# Mutating a minibinder against a Clostridium nucleoside deaminase

The target was a nucleoside deaminase from Clostridium, possibly one domain of it: MAFSDEYFMLAAIEMAQYARDKGEDPFGAVLVYNAQIVHKSYDRSIELCDPTFHAELALISEYCRLNHKFNLQGYSLYSSAEPCVMCSGSIKWARISKVIFSVSQSMLQQMSGGRTKPSCDSILNTGKKKIEVIGPFMSDEGLKVFDGYTFIPKNDRIK

The starting design was a 64-residue minibinder: VRRSDEDDEEFLESLLTPEETALFRERHGPMSFVAVRVARRLADRAGLGDDPEAQRAALREPLQ

Computed backbone of the complex, before any changes:
């Protein structure tokens, strides 16, 4: 690593902090191509009343539409947290080559008391393994966005 | 709370020349404050979080 991997992960984590500061769940992601961040996103599911507006899915959907791209082979996705089943599917459909995440689903479960969920690797690589998955990575930094954070179900925050 | 774009803009302008600031904004695009905050975290992780020269170097590196 490079310094570049650390930089990109910290950017994803700052997007997560931005989401938290706006009253969203603290999740952020960045899309990287040729060692440059080409798109940034954060969870906006509460603001937009859209249960699918997770950082990773929104990142892919927005970037692809804005740039008229259907295939993201050669791109890397950095997420502040391990992608859920929905976002993992979007990464697979987009053919992203590499996924790096900071806070694992097991770490999130320990903090929130939620149920066990499948790893993103198990979803992304159900057939031929073609997507590199790296994580946890820099979880010491990724966990900081949860300092003092209270997990409240989204239905209890939407009025 | 370091959540105001105005606070991040003042910090950026206190460390970079006007020309460097314009390049910085052009290269980082929307939500350029993220790059400011990452630069500060990188300096902190290196033990240089209060060193203005280290902060300037981190902000200028992507401009080169």
């Amino acid at each position: 690593m490079a310094f570049s991997d650390e930089y990109f992960m910290l950017a994803a984590i700052e997007m997560a902090q931005y989401a938290r500061d706006k009253g969203e769940d603290p999740f952020g992601a960045v899309l990287v191509y040729n060692a440059q961040i080409v798109h940034k996103s954060y969870d906006r599911s509460i603001e937009l009343c859209d249960p699918t507006f997770h950082a990773e899915l929104a990142l892919i959907s927005e970037y692809c539409r804005l740039n008229h791209k259907f295939n993201l082979q050669g791109y890397s996705l950095y997420s502040s947290a391990e992608p859920c089943v929905m976002c993992s599917g979007s990464i697979k459909w987009a053919r992203i080559s590499k996924v790096i995440f900071s806070v694992s689903q097991s770490m999130l479960q320990q903090m929130s008391g939620g149920r066990t969920k499948p790893s993103c690797d198990s979803i992304l690589n159900t057939g031929k393994k073609k997507i590199e998955v790296i994580g946890p990575f820099m979880s010491d930094e990724g966990l900081k966005v949860f300092d003092g954070y209270t997990f409240i179900p989204k239905n209890d925050r939407i009025k | 709370v370091r959540r105001s774009d105005e606070d991040d803009e003042e910090f950026l302008e206190s460390l970079l020349t006007p020309e460097e600031t314009a390049l910085f904004r052009e290269r980082h695009g929307p939500m350029s404050f993220v790059a400011v905050r990452v630069a500060r975290r990188l300096a902190d992780r290196a033990g240089l979080g209060d060193d203005p020269e280290a902060q300037r170097a981190a902000l200028r590196e992507p401009l080169q």

The binder's third helix lay against the target helix running through E6, Y7, L10, A11, E14 and Y18. Just before it, binder H28 and P30 made backbone hydrogen bonds to K40 on a target strand.

All structures and effects on binding were computed, not measured. Each variant was compared with the parent sequence, the best design up to that point. Mutations always refer to the binder.

## F33H, L42N and R45H

In helix 3, F33 packed against target Y18, L42 met target E6 and L10, and R45 formed salt bridges with target E6, D140 and E141. The prediction was that these mutations greatly weakened binding. No reliable pose emerged, perhaps because nonpolar surface and positive charge were lost together.

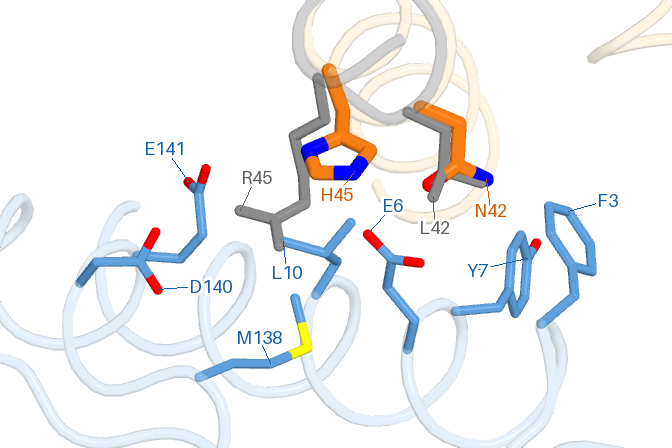
R45H and L42N overlaid on the parent pose near target E6, L10 and E141, with old side chains gray, new ones orange and target residues blue. Each close-up shows one of several predicted models, with close polar atoms joined by dashes; the description keeps to bonds found in a majority of the models.

## F33W, V38S and R41N

Along the same helix, F33 touched target Y18, V38 sat against target Y7, L10 and A11, and R41 paired with target E14 and E141. Predicted affinity turned out far lower, and the binder could not be placed with confidence. Serine probably covered the hydrophobic patch poorly, and asparagine cannot form salt bridges, but neither was tested alone.

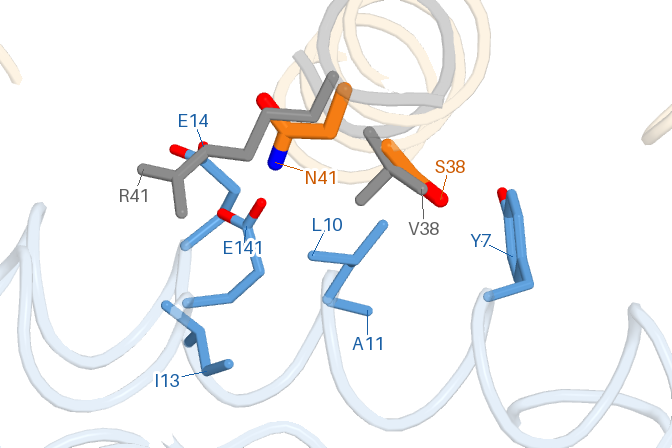
V38S and R41N overlaid on the parent pose near target Y7, L10, E14 and E141.

## F24Y

F24, in helix 2, had no steady contact with the target. In the model, adding a hydroxyl rendered the binder less potent and left its pose uncertain. The contacts did not explain this.

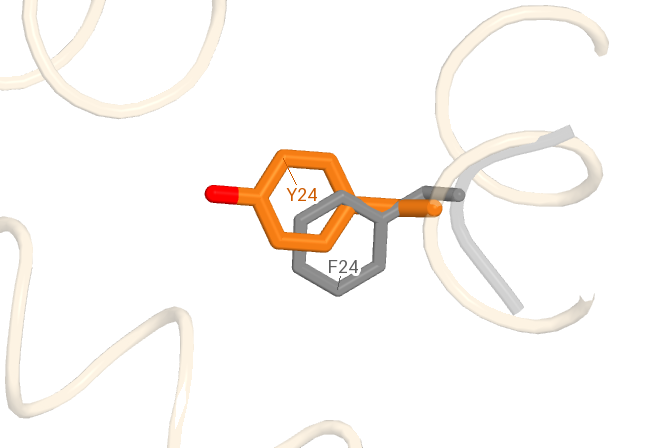
F24Y, with no target residue close enough to draw.

## L42Y

L42 rested on target E6 and L10. Applied to the parent sequence, L42Y was predicted to disfavor binding. There was no dependable pose; a large, flat ring may have fitted less well than branched leucine.

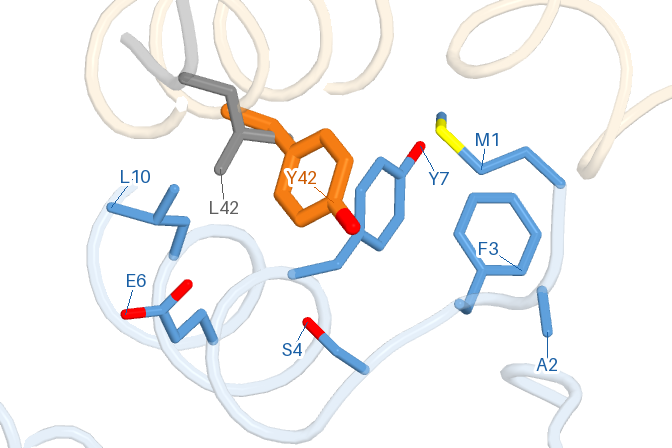
L42Y near target E6, Y7 and L10.

## R37W and R41Q

R37 lay against target E14, while R41 touched target L10 and formed salt bridges with E14 and E141. The predicted call was sharply reduced binding. No pose was convincing, plausibly because two positive charges had been removed beside an acidic surface.

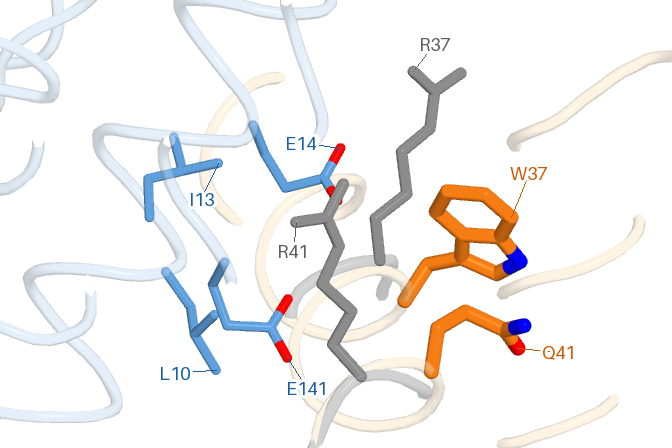
R37W and R41Q overlaid on the parent pose near target L10, E14 and E141.

## M31I and R45K

M31, in the loop before helix 3, packed against target M15, Y18 and Y42, and R45 engaged target E6, D140 and E141. Together, the mutations were expected to weaken binding greatly, and the pose was unresolved. Lysine keeps the charge but offers fewer hydrogen bonds than arginine, while isoleucine branches close to the backbone. Either difference could have mattered.

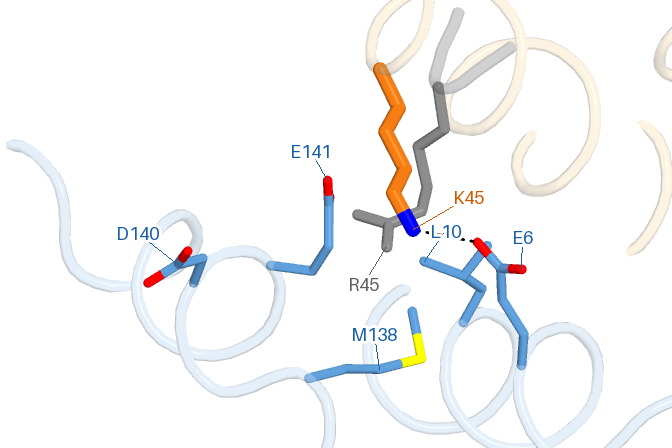
R45K near target E6, D140 and E141.

## L23Q, M31F and P62Q

L23 in helix 2 and P62 in helix 4 had no steady target contacts, whereas M31 met target M15, Y18 and Y42. Computed affinity came out higher, and this variant became the parent sequence.

F31 kept methionine's partners and added target K40. Binder V34 gained packing with target E14, and R37 gained a salt bridge to it. A phenyl ring plausibly suited the methionine and tyrosines around it, although the glutamines, still without steady contacts, could also have contributed.

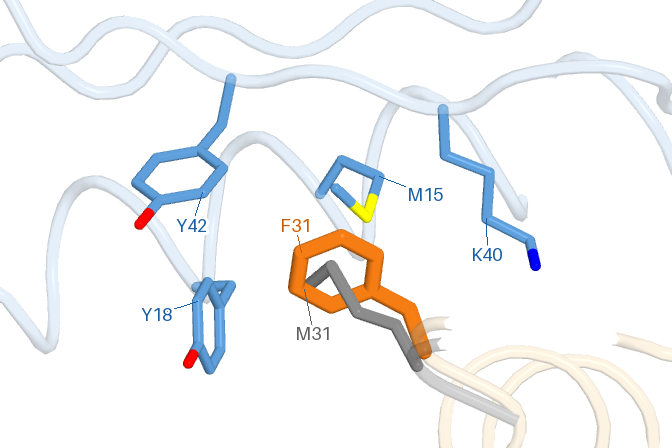
M31F among target M15, Y18, K40 and Y42.

## R41Q and L42R

R41 paired with target E14 and E141, and L42 packed against target E6 and L10. As modelled, the mutations rendered the binder far less potent, with no trustworthy pose. Net charge was unchanged, suggesting that an arginine at the neighboring position could not make up for the lost salt bridges and leucine packing.

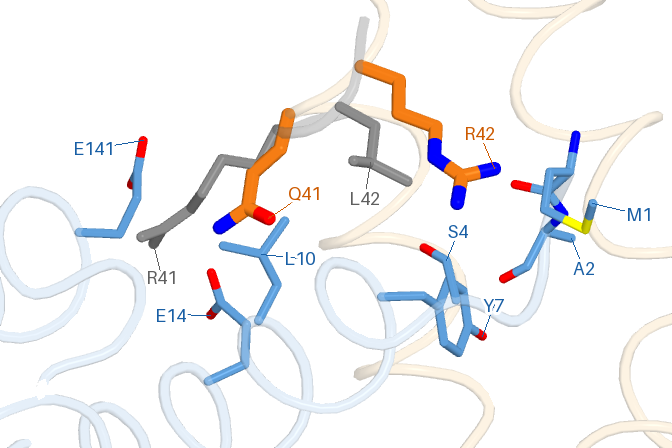
R41Q and L42R overlaid on the parent pose near target Y7, L10, E14 and E141.

## F31M and A35T

F31 contacted target M15, Y18, K40 and Y42, while A35 in helix 3 only grazed target Y7. Applied to the parent sequence, the pair strongly disfavored binding in the prediction. The pose became uncertain. Because methionine had supported a pose in the starting design, threonine may have added a penalty through crowding or its weaker helix preference.

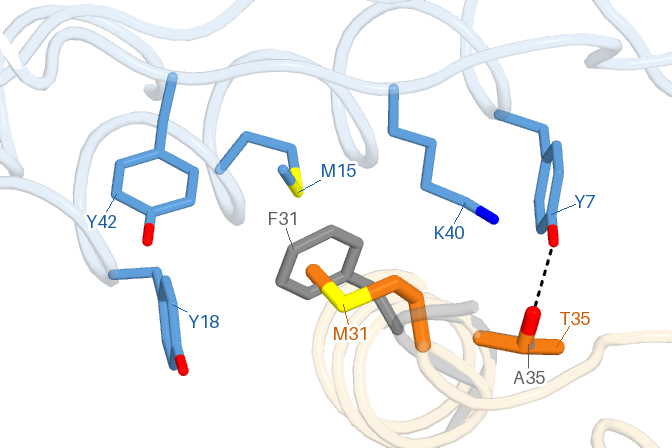
F31M and A35T near target Y7, M15, Y18, K40 and Y42.

## A35L and L42H

A35 lay at the edge of target Y7, and L42 covered target E6 and L10. The computed verdict was much reduced binding, without a reliable pose. Leucine may have overfilled position 35, or histidine may have been a poor partner for target L10.

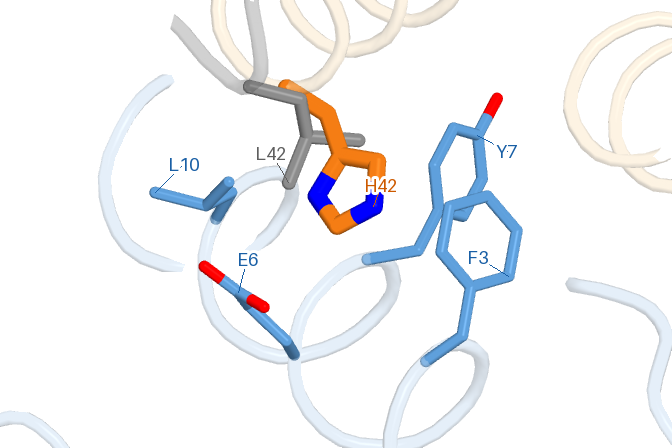
L42H near target F3, E6, Y7 and L10.

## D5E and G49A

D5, in helix 1, made only glancing contact with target Y18, and loop residue G49 had no steady partner. These mutations were predicted to strengthen binding, and both were carried forward.

E5 formed a hydrogen bond to target Y18, presumably because glutamate reaches one methylene farther. A49 still had no steady contact but may have stiffened its loop. Their contributions were not separated.

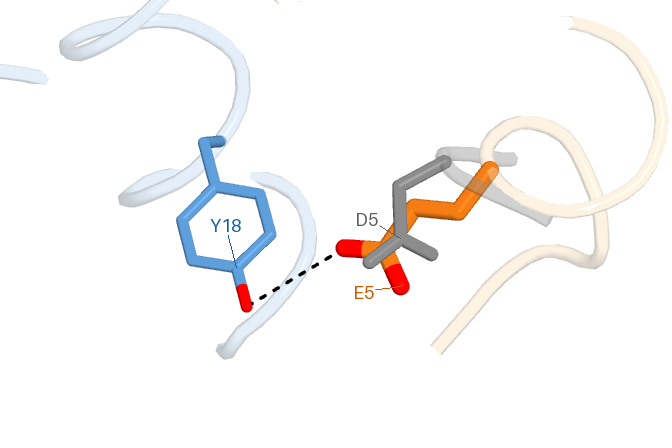
D5E beside target Y18.

## E5G

E5 was hydrogen-bonded to target Y18. Predicted affinity following E5G was lower. Glycine made no steady contact, consistent with a useful role for the glutamate, although it may also have loosened helix 1.

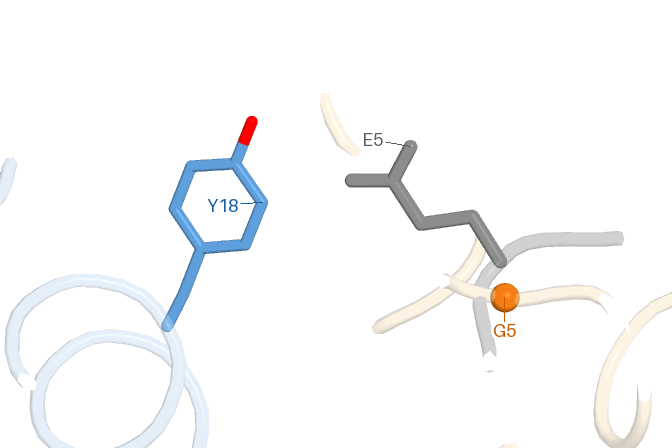
E5G beside target Y18.

## L42A

L42 packed against target E6 and L10. Shortening it to alanine rendered the binder far less potent in the model, and no firm pose remained. Alanine is nonpolar and favors helices, so this single mutation suggested that leucine's size and shape mattered.

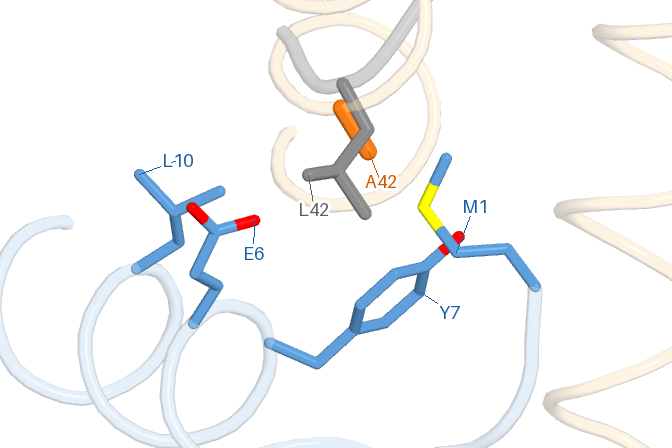
L42A near target E6, Y7 and L10.

## F11Y

F11, in helix 1, had no steady target partner. Applied to the parent sequence, F11Y was computed to favor binding, and it was kept. Y11 made no steady contact either, but binder H28 now packed against target F3. The effect may have been indirect, as the contacts gave no direct explanation.

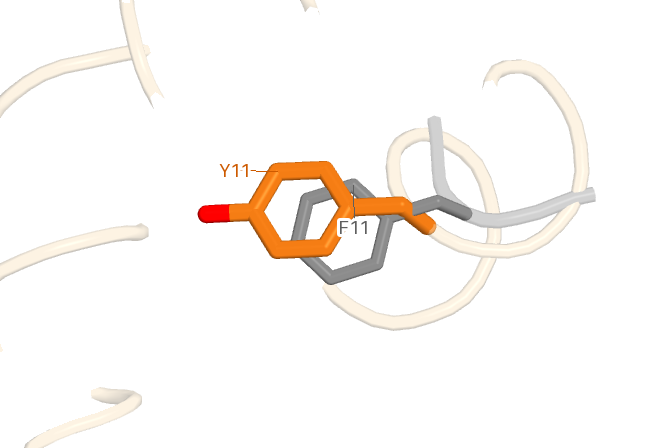
F11Y, with no target residue in drawing range.

## F33V and L42Y

F33 leaned on target Y18, and L42 by now contacted target E6, Y7 and L10. The predicted call was a large reduction in binding.

V33 still touched target Y18, Y42 added target M1, and binder R37 gained a salt bridge to target D21. However, H28 and P30 lost their backbone hydrogen bonds to target K40, and H28 left target F3. The binder seemed to have shifted away from its anchor on the strand.

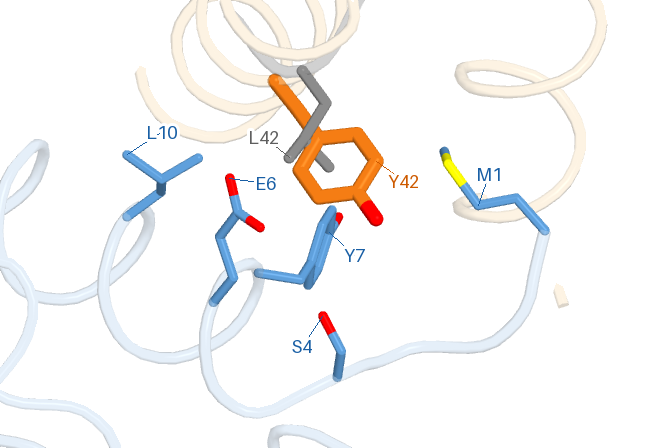
L42Y near target M1, E6, Y7 and L10.

## L42Y and A58V

L42 met target E6, Y7 and L10, while A58 in helix 4 had no steady contact. The pair was expected to weaken binding greatly.

Y42 retained target Y7 and L10 but lost E6, and V58 reached target M1 and F3. Both backbone bonds to target K40 again disappeared, as did H28's packing on target F3. The new peripheral contacts apparently did not compensate.

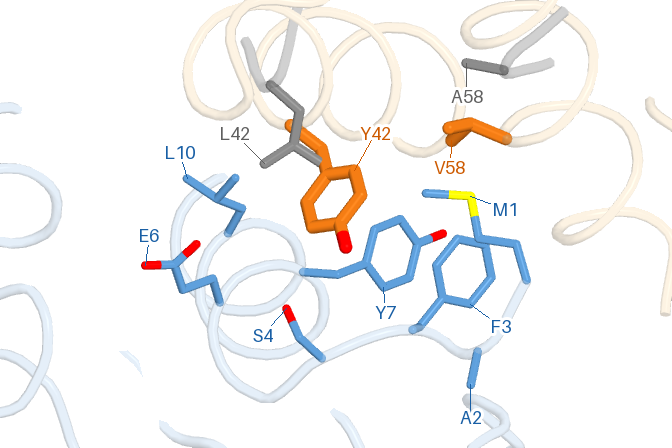
L42Y and A58V near target M1, F3, Y7 and L10.

## L42Y, D44E and E61A

L42 packed against target E6, Y7 and L10, D44 in helix 3 had no steady partner, and E61 in helix 4 touched target M1. Modelled affinity turned out far lower.

Y42 kept leucine's partners and hydrogen-bonded to target S4. E44 remained unengaged, and A61 only brushed target M1 and F3. The same contacts with target K40 and F3 were lost. Their loss in three variants sharing L42Y suggested that the bulky ring displaced the binder.

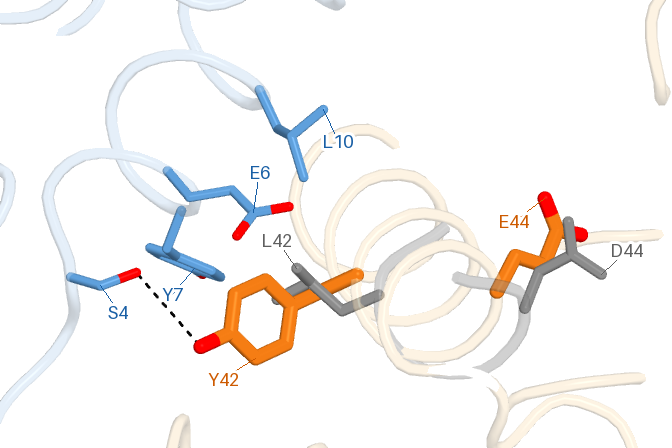
L42Y and D44E near target S4, E6, Y7 and L10.

## F24Y and L63M

Neither F24 in helix 2 nor L63 in helix 4 steadily touched the target. The mutations were predicted to render the binder less potent. Neither new residue made a steady contact, leaving the cause unclear, though the result agreed with that of F24Y alone.

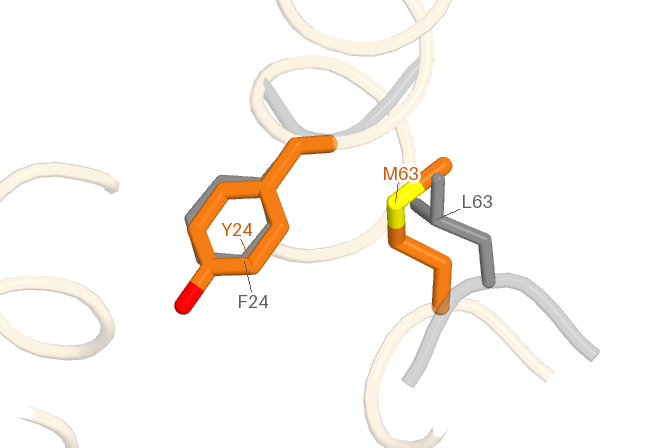
F24Y and L63M, with no target residue near enough to show.

## The final design and what the target favors

The best design overall was: VRRSEEDDEEYLESLLTPEETAQFRERHGPFSFVAVRVARRLADRAGLADDPEAQRAALREQLQ

It carried D5E, F11Y, L23Q, M31F, G49A and P62Q. Its interface was modelled with confidence, and its predicted binding was far better than at the start. Binder Q62 now packed against target F3, although E5's hydrogen bond to target Y18 was not among the final contacts.

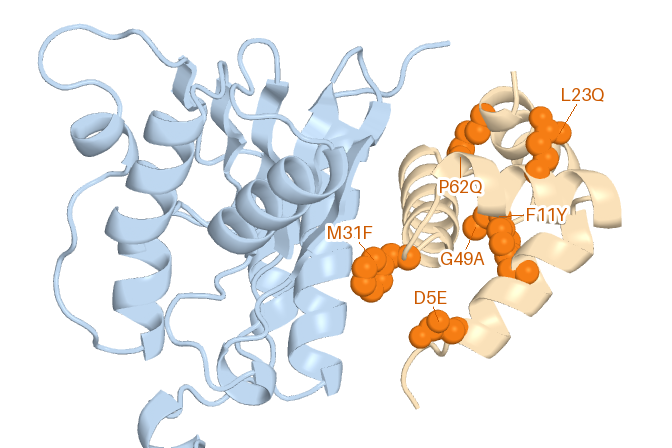
The final complex, with the target pale blue, the binder pale orange and side chains that differ from the start as orange spheres.

The predictions favored a binder helix with a nonpolar face flanked by arginines. Binder V34, V38 and L42 covered the target helix around Y7, L10 and A11, with leucine preferred to both alanine and tyrosine at 42. R41 paired with target E14 and E141, and R45 with target E6 and E141. Evidence for those arginines came only from combined mutations, as did the case for a small alanine at 35 and for phenylalanine at 31, against target M15, Y18, K40 and Y42.

The predictions argued against removing those positive charges, making the nonpolar face polar, or placing glycine at 5 or tyrosine at 24. They also favored preserving the backbone hydrogen bonds from binder H28 and P30 to target K40, even over new contacts elsewhere.